Editing a minibinder against a Sel1 repeat protein

The target was a Sel1 repeat family protein from Faecalibaculum rodentium.

Target sequence: MQSWHVSHHRHRAGSVVGLIPLSGLFAKDTLYAEGSVMDMEQELLNDVIREYRQLMEAGDLPAALPLIRQAAHWGDLESQILAADLYMNTLQNPAQALEYTRLAALNGDTESMLNLGMMLRERREFDKAFYFIQKAAMAGCTRAYEPLAAMYMMGQGTPRDLQQAKYWNLQGLEADPENAGLQRQHRVLEKAGC

Starting binder sequence: PPFDMPPAMRELFNRLNGNDDDDDDFDDDEIEELARAAAEELIEELKDLPKDDQEIKYLLYMEEAEGNPRLQRVIEDVFDELRRLRRDNGDD

This is the structural model for those sequences.
Amino acid sequence: MQSWHVSHHRHRAGSVVGLIPLSGLFAKDTLYAEGSVMDMEQELLNDVIREYRQLMEAGDLPAALPLIRQAAHWGDLESQILAADLYMNTLQNPAQALEYTRLAALNGDTESMLNLGMMLRERREFDKAFYFIQKAAMAGCTRAYEPLAAMYMMGQGTPRDLQQAKYWNLQGLEADPENAGLQRQHRVLEKAGC
Amino acid sequence: PPFDMPPAMRELFNRLNGNDDDDDDFDDDEIEELARAAAEELIEELKDLPKDDQEIKYLLYMEEAEGNPRLQRVIEDVFDELRRLRRDNGDD
């Protein structure tokens, strides 16, 4: 109850980023109950999503992108994943792709946790990479098992631990016995005495 | 790649593991210069790691280079140099 009364914050334009916070649009200046404010916020989000889908169908990415970004910052998971993909694969902007992947991962998307971890590993931010790759693996993302085992083998973001590496390698082979990367990883672990 | 490689080493693997039977690999001098740069890069990355960590990396690189004698020779030269550096520092 109380958070809707104090979470009102409206950004006026100027030199700011130009995103409008959803939570501030209906806060203290209205007579609505907290539940009614959330329903209106959801309807506004749905309208933004409907509009950008129409623009994408028309091929108008420049017009769609600001709306996709707005829905993503309002917490819509599908929009966060779409923004991450557009920035990585269409707009060639890895820094923005990383930020929207982070939003999706923090929103609980398991595939985005793995993607974020892999992007952080490429940036050599190993402590953060290990955290997200481990979270993805613990949530059952089987694609995270080989990278997690590799990080244990190399001591990246975690002390080197060949027994943990063996555990995750074997979990990966159980899920995908014909994976050549996991098979190679298994042979290295055997040669290392595991 | 299944594990993190430094940029020049990753490029070397891409060029040499991506080879087919075609001899249109372009400049052998360019590949040799890339191999030299990749070796120096890898030595600098690994030289301060403990011996056991270096040996795990050796096994990973050699497994990834399976079937490619040119890559394996570069990797062996790198780890021969790392072993020499450990002996010179008294780390036997």
């Amino acid at each position: 109850m109380q958070s809707w009364h104090v979470s009102h914050h409206r950004h006026r334009a100027g030199s700011v980023v130009g995103l409008i916070p959803l939570s501030g649009l209906f806060a203290k200046d209205t007579l609505y109950a907290e539940g009614s404010v959330m329903d209106m916020e959801q309807e506004l989000l749905n309208d933004v999503i409907r509009e950008y889908r129409q623009l994408m169908e028309a091929g108008d990415l420049p017009a769609a992108l600001p709306l996709i970004r707005q829905a993503a910052h309002w917490g819509d998971l599908e929009s966060q994943i779409l923004a991450a993909d557009l920035y990585m694969n269409t707009l060639q902007n890895p820094a923005q792709a990383l930020e929207y992947t982070r939003l999706a991962a923090l929103n609980g998307d398991t595939e985005s946790m793995l993607n974020l971890g892999m992007m952080l590993r490429e940036r050599r931010e190993f402590d953060k990479a290990f955290y997200f790759i481990q979270k993805a693996a613990m949530a059952g993302c089987t694609r995270a098992y080989e990278p997690l085992a590799a990080m244990y083998m190399m001591g990246q973001g975690t002390p080197r631990d060949l027994q943990q590496a063996k555990y995750w390698n074997l979990q990966g082979l159980e899920a995908d016995p014909e994976n050549a990367g996991l098979q190679r990883q298994h042979r290295v672990l055997e040669k290392a005495g595991c | 790649p299944p594990f993190d490689m430094p940029p020049a080493m990753r490029e070397l693997f891409n060029r040499l593991n991506g080879n087919d039977d075609d001899d249109d690999d372009f400049d052998d001098d360019e590949i040799e210069e890339l191999a030299r740069a990749a070796a120096e890069e890898l030595i600098e990355e690994l030289k301060d790691l403990p011996k056991d960590d270096q040996e795990i990396k050796y096994l990973l690189y050699m497994e990834e280079a399976e079937g490619n004698p040119r890559l394996q020779r570069v990797i062996e030269d790198v780890f021969d140099e790392l072993r020499r550096l450990r002996r010179d520092n008294g780390d036997d």

All structures and binding effects described here were predicted by computation, and none was measured.

The first mutant combined Asp4Gly and Leu59Met, and it was predicted to bind better than the starting design. In the binder's N-terminal loop, Asp4 had formed a salt bridge with target Arg124, whereas glycine hydrogen-bonded through its backbone to target Arg124 and Gln156. The backbones of binder Pro2 and Met5 also gained hydrogen bonds, to target Arg121 and Arg124 respectively, perhaps because flexible glycine let the loop settle closer. On helix 3, Leu59 had rested against target Lys191 and Ala192, while methionine lay against Val188 and Lys191. Binder Asp53 also gained packing against target Arg160. Neither edit could be credited alone, and both passed into the parent, the best design so far, from which each new mutant was made.

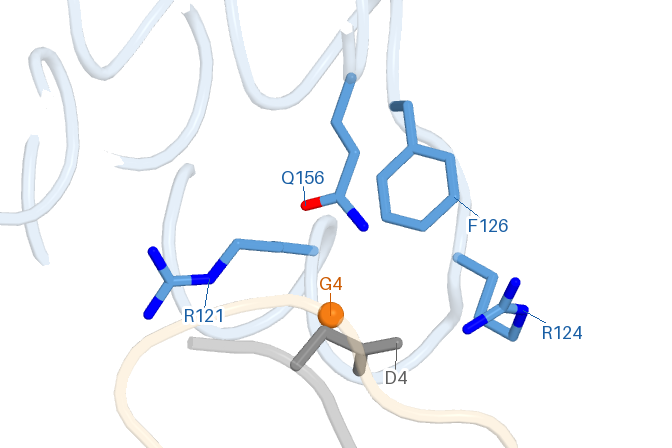
Asp4Gly is shown near target Arg121, Arg124, Phe126 and Gln156, with the old side chain gray, the new residue orange and target residues blue. Each close-up shows one of several predicted models, with close polar atoms joined by dashes; the description keeps to bonds found in a majority of the models.

After Leu49Lys and Asp53Thr, the modelled interface was far less stable than the parent's. Binder Leu49, in a loop, had made no lasting target contact, but Asp53 on helix 3 had packed and paired its charge with target Arg160. The mutant could not be placed reliably on the target, so its contacts were unknown. Adding a positive charge and removing a negative one may have been costly near an arginine. The parent stayed.

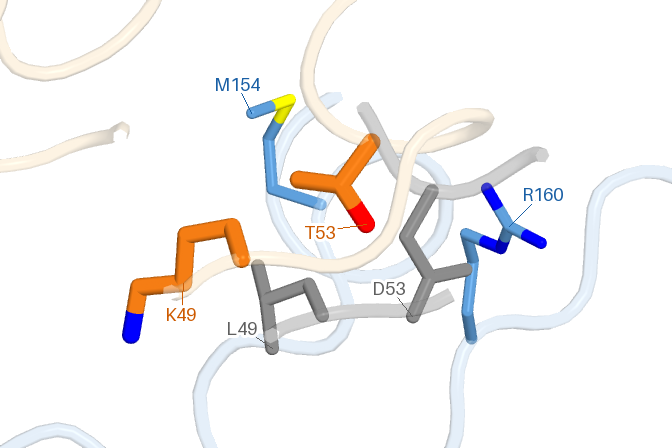
Asp53Thr and Leu49Lys are shown with target Met154 and Arg160.

With Phe3Trp and Glu45Arg, the binder was predicted to hold the target far less firmly. Loop residue Phe3 had leaned on target Met154, and Glu45 on helix 2 had formed a salt bridge with target Arg124. No dependable bound structure emerged. Arginine could have repelled Arg124, or the larger tryptophan ring could have fitted poorly, and both edits were dropped.

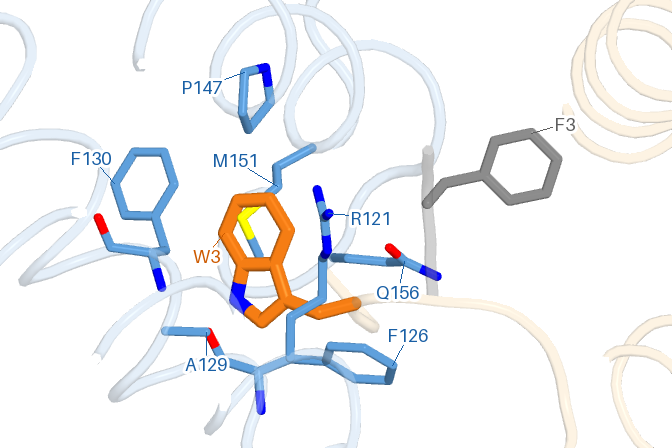
Phe3Trp is overlaid on the parent's pose, among target residues including Arg121, Phe126, Phe130 and Met151.

Carrying Leu60Met and Glu66Met, the computed complex appeared much less stable than the parent's. Leu60 on helix 3 had sat against a hydrophobic patch of target Met153, Met154 and Val188, and Glu66 in the following loop had paired with target Arg187. The new arrangement was uncertain. Methionine offered no charge at 66, and at 60 it may have filled the patch less snugly than branched leucine. Neither edit was kept.

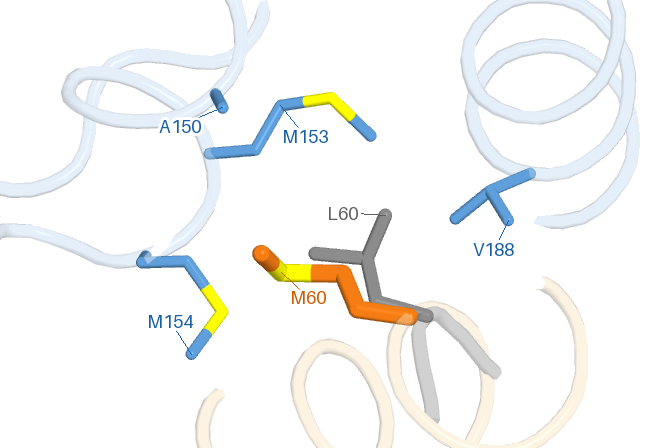
Leu60Met is laid onto the parent's pose beside target Ala150, Met153, Met154 and Val188.

When Asp53Gly and Glu64Arg were introduced into the parent, predicted binding was greatly weakened. These helix 3 acids had formed salt bridges with target Arg160 and Arg184, respectively. With no trustworthy model of the complex, the cause could only be inferred: glycine gave up the charge and may have loosened the helix, while Arg64 would have faced another arginine. The mutant was discarded.

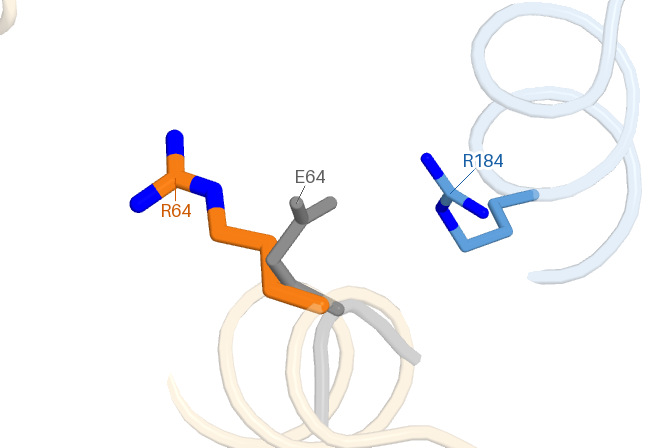
Glu64Arg is superimposed on the parent's pose next to target Arg184.

Glu45Thr with Asp52Glu amounted to a large predicted loss for binding. Binder Glu45 had paired with target Arg124, whereas Asp52 on helix 3 had only grazed target Arg160. The mutant's position on the target was unresolved, and the parent stood. Both mutants lacking the acid at 45 had now fared badly, which suggested that its salt bridge mattered, although each carried a second edit.

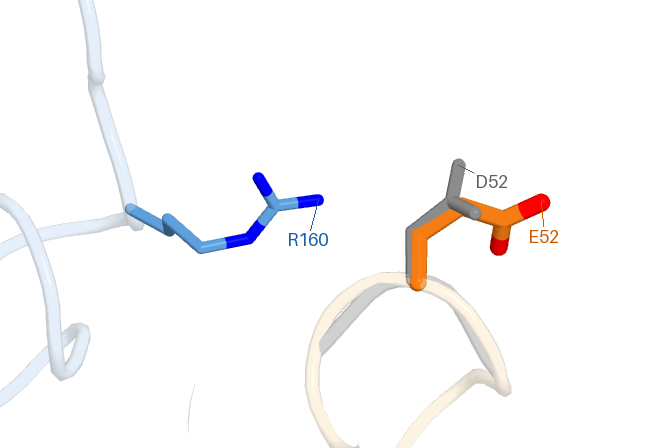
Asp52Glu is overlaid on the parent's pose near target Arg160.

The Glu63Ile and Glu64Leu mutant was expected to bind far worse. On helix 3, Glu63 had packed against target Arg184, Arg187 and Val188 and formed salt bridges with Arg187 and Lys191, while Glu64 had paired with Arg184. No new contacts could be assigned. Hydrophobic replacements probably left this cluster of positive charges without partners, and they were not retained.

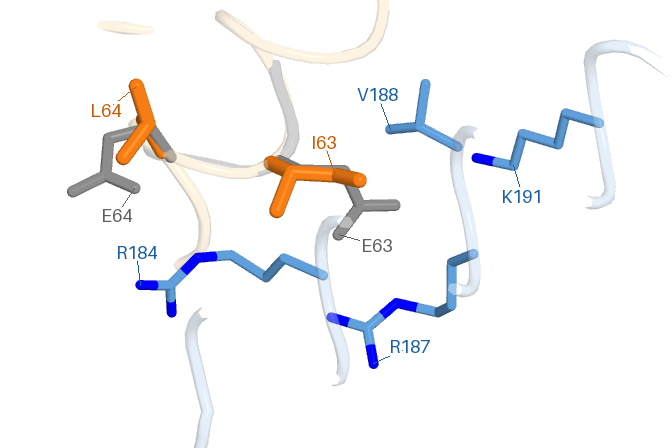
Glu63Ile and Glu64Leu are laid onto the parent's pose with target Arg184, Arg187, Val188 and Lys191.

After Asp88Arg, the modelled interface was plausibly as stable as before. Neither side chain at this helix 4 position made a persistent target contact, which likely explained why even a charge reversal was tolerated. The parent kept its aspartate.

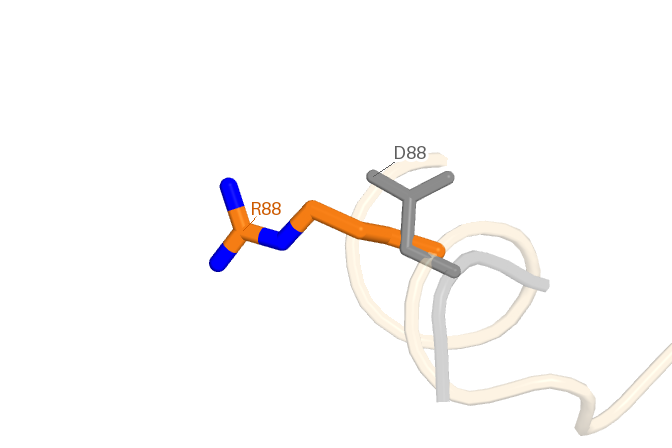
Asp88Arg is shown with no target residue near enough to draw.

With Pro7Glu and Glu66Asp, the binder held the target much less firmly in the prediction. Pro7 on helix 1 had only brushed target Arg124, and loop residue Glu66 had paired with target Arg187. The mutant's binding geometry was uncertain, and those old contacts did not readily explain so large a loss. Shorter aspartate may have lacked reach, or proline's rigidity may have helped position the N-terminal loop. Both edits were left behind.

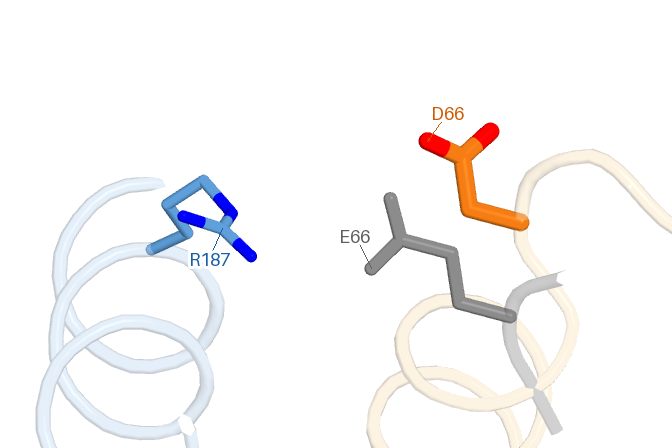
Glu66Asp is shown with target Arg187.

Carrying Leu60Met and Glu63Trp, the predicted complex appeared far less stable than the parent's. Binder Leu60 had covered target Met153, Met154 and Val188, and Glu63 had paired with target Arg187 and Lys191, which bulky, uncharged tryptophan could not do. No credible placement was found, and the parent remained. Positions 60 and 63 had each now featured in repeated large losses, but never alone.

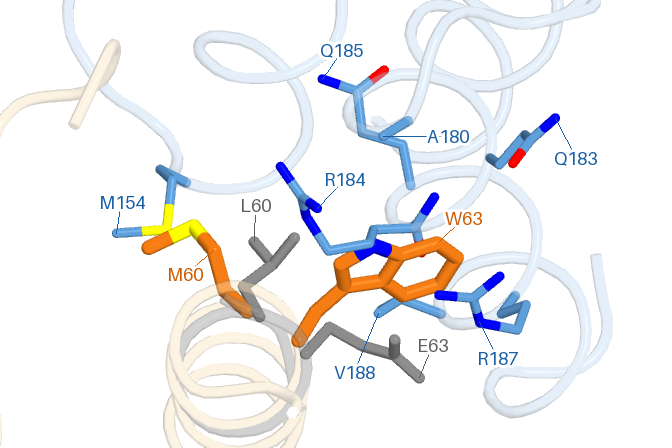
Glu63Trp and Leu60Met are overlaid on the parent's pose, with target residues including Met154, Arg184, Arg187 and Val188.

When Leu49Lys and Lys57Gly were introduced, computed binding improved. Where binder Leu49 had lacked a steady partner, lysine hydrogen-bonded to the backbone of target Gly155, in a loop where an exposed carbonyl could suit its amino group. On helix 3, Lys57 had packed against target Met154 and hydrogen-bonded to its backbone, but glycine scarcely reached it. Binder Phe3 also lost its packing on Met154. The new bond, or relief from a positive charge at 57, may have outweighed these losses. This mutant became the parent.

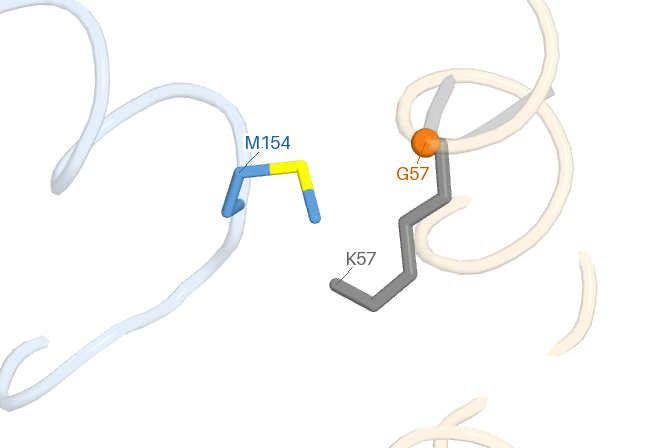
Lys57Gly is shown beside target Met154.

Asp53Thr, made alone on this parent, was a predicted gain for binding. Aspartate had packed against target Arg160 and formed a salt bridge with it. Threonine, with both a hydroxyl and a methyl group, kept the packing, hydrogen-bonded to Arg160 and also lay against target Met154. Binder Ile56 gained contacts with target Met154 and Val188, and the edit was carried forward.

This design differed from the poorly performing Leu49Lys and Asp53Thr mutant only by Lys57Gly, so position 57 was decisive in that background. One possible reason was that Asp53 had balanced the charge of Lys57, one helical turn away, and became replaceable once that lysine was gone.

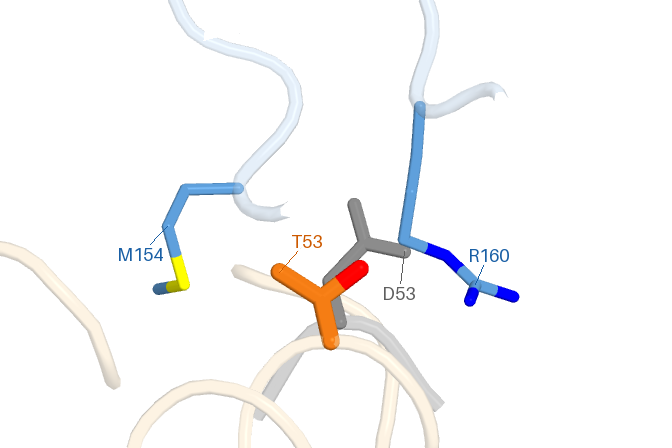
Asp53Thr is shown with target Met154 and Arg160.

The Pro1Ser mutant was predicted to bind about as well as the parent. At the binder's N-terminus, proline had made only glancing contact with target Arg121, and serine found no regular partner. The backbone of binder Pro2 gained a hydrogen bond to Arg121 without evident benefit, and the edit was not kept.

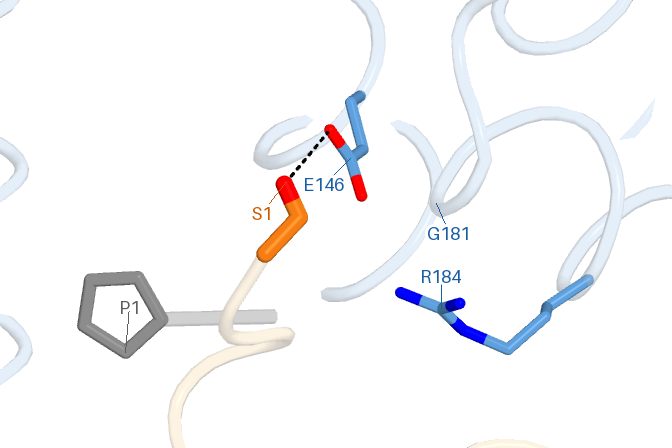
Pro1Ser is shown with the parent laid onto the mutant's pose, near target Glu146, Gly181 and Arg184.

After Pro1Ser and Gln72Glu together, the computed interface was plausibly as stable as the parent's. Ser1 again lost the faint touch on target Arg121 while binder Pro2 gained its backbone bond there. Position 72 on helix 4 had no sustained target contact as either glutamine or glutamate. The parent was unchanged.

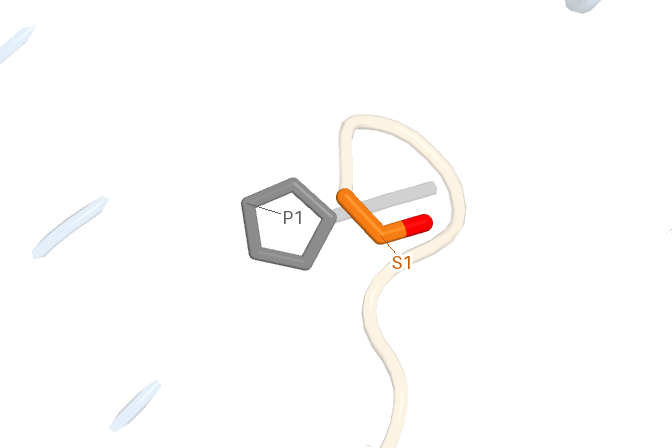
Pro1Ser is shown without any target residue in drawing range.

With Asn19Leu, the binder was predicted to hold the target about as firmly as before. This loop position engaged no target residue consistently, whether polar or hydrophobic, and the edit was not adopted.

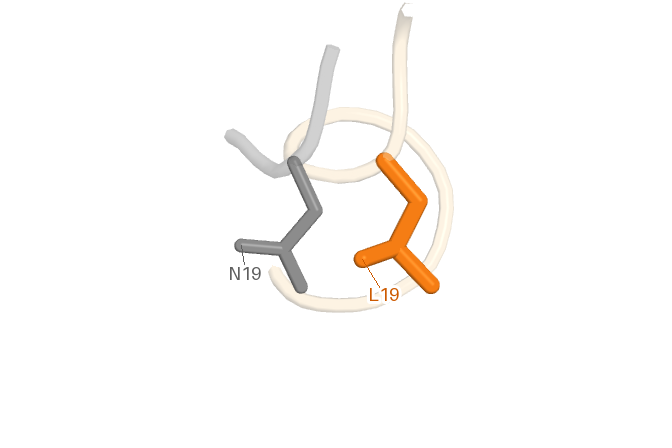
Asn19Leu is shown with no target residue close enough to include.

The best design overall carried Asp4Gly, Leu49Lys, Asp53Thr, Lys57Gly and Leu59Met. It was predicted to bind far better than the starting design, with a confidently modelled interface.

Final binder sequence: PPFGMPPAMRELFNRLNGNDDDDDDFDDDEIEELARAAAEELIEELKDKPKDTQEIGYMLYMEEAEGNPRLQRVIEDVFDELRRLRRDNGDD

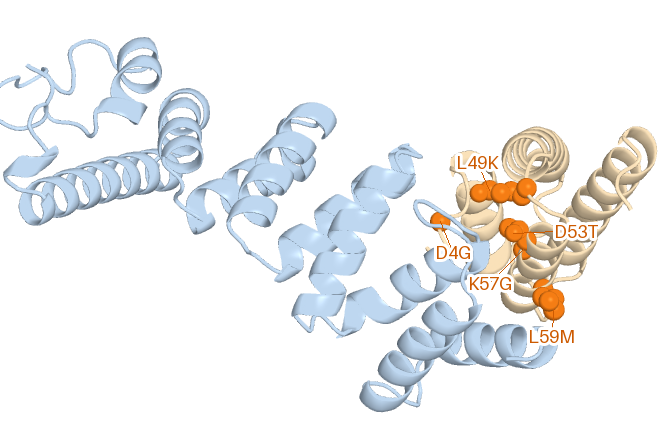
The whole final complex is shown with the target pale blue, the binder pale orange and side chains that differ from the start as orange spheres.

The predictions favored a binder whose helix 3 presented a hydrophobic center with polar and acidic ends. Ile56, Met59 and Leu60 together covered target Met153, Met154, Leu162 and Val188. At one end, binder Glu63 and Glu64 met target Arg184, Arg187 and Lys191. At the other, acidic Asp52 and small, polar Thr53 engaged target Arg160, with threonine favored when position 57 was glycine. Around this helix, the backbones of binder Gly4 and Met5 and the acid of Glu45 held target Arg124, while basic Arg10 and Lys49 reached target Glu122 and the Gly155 backbone, respectively.

The predictions argued against removing the binder's acids at 45, 63 and 64, or combining Lys49 and Thr53 while Lys57 remained. Edits at Phe3, Pro7, Asp52, Leu60 and Glu66 also warranted caution, although every large loss came from paired edits. Changes at 1, 19, 72 and 88 made little difference. Above all, the predictions favored keeping the target's hydrophobic patch covered and giving the surrounding arginines acidic or hydrogen-bonding partners.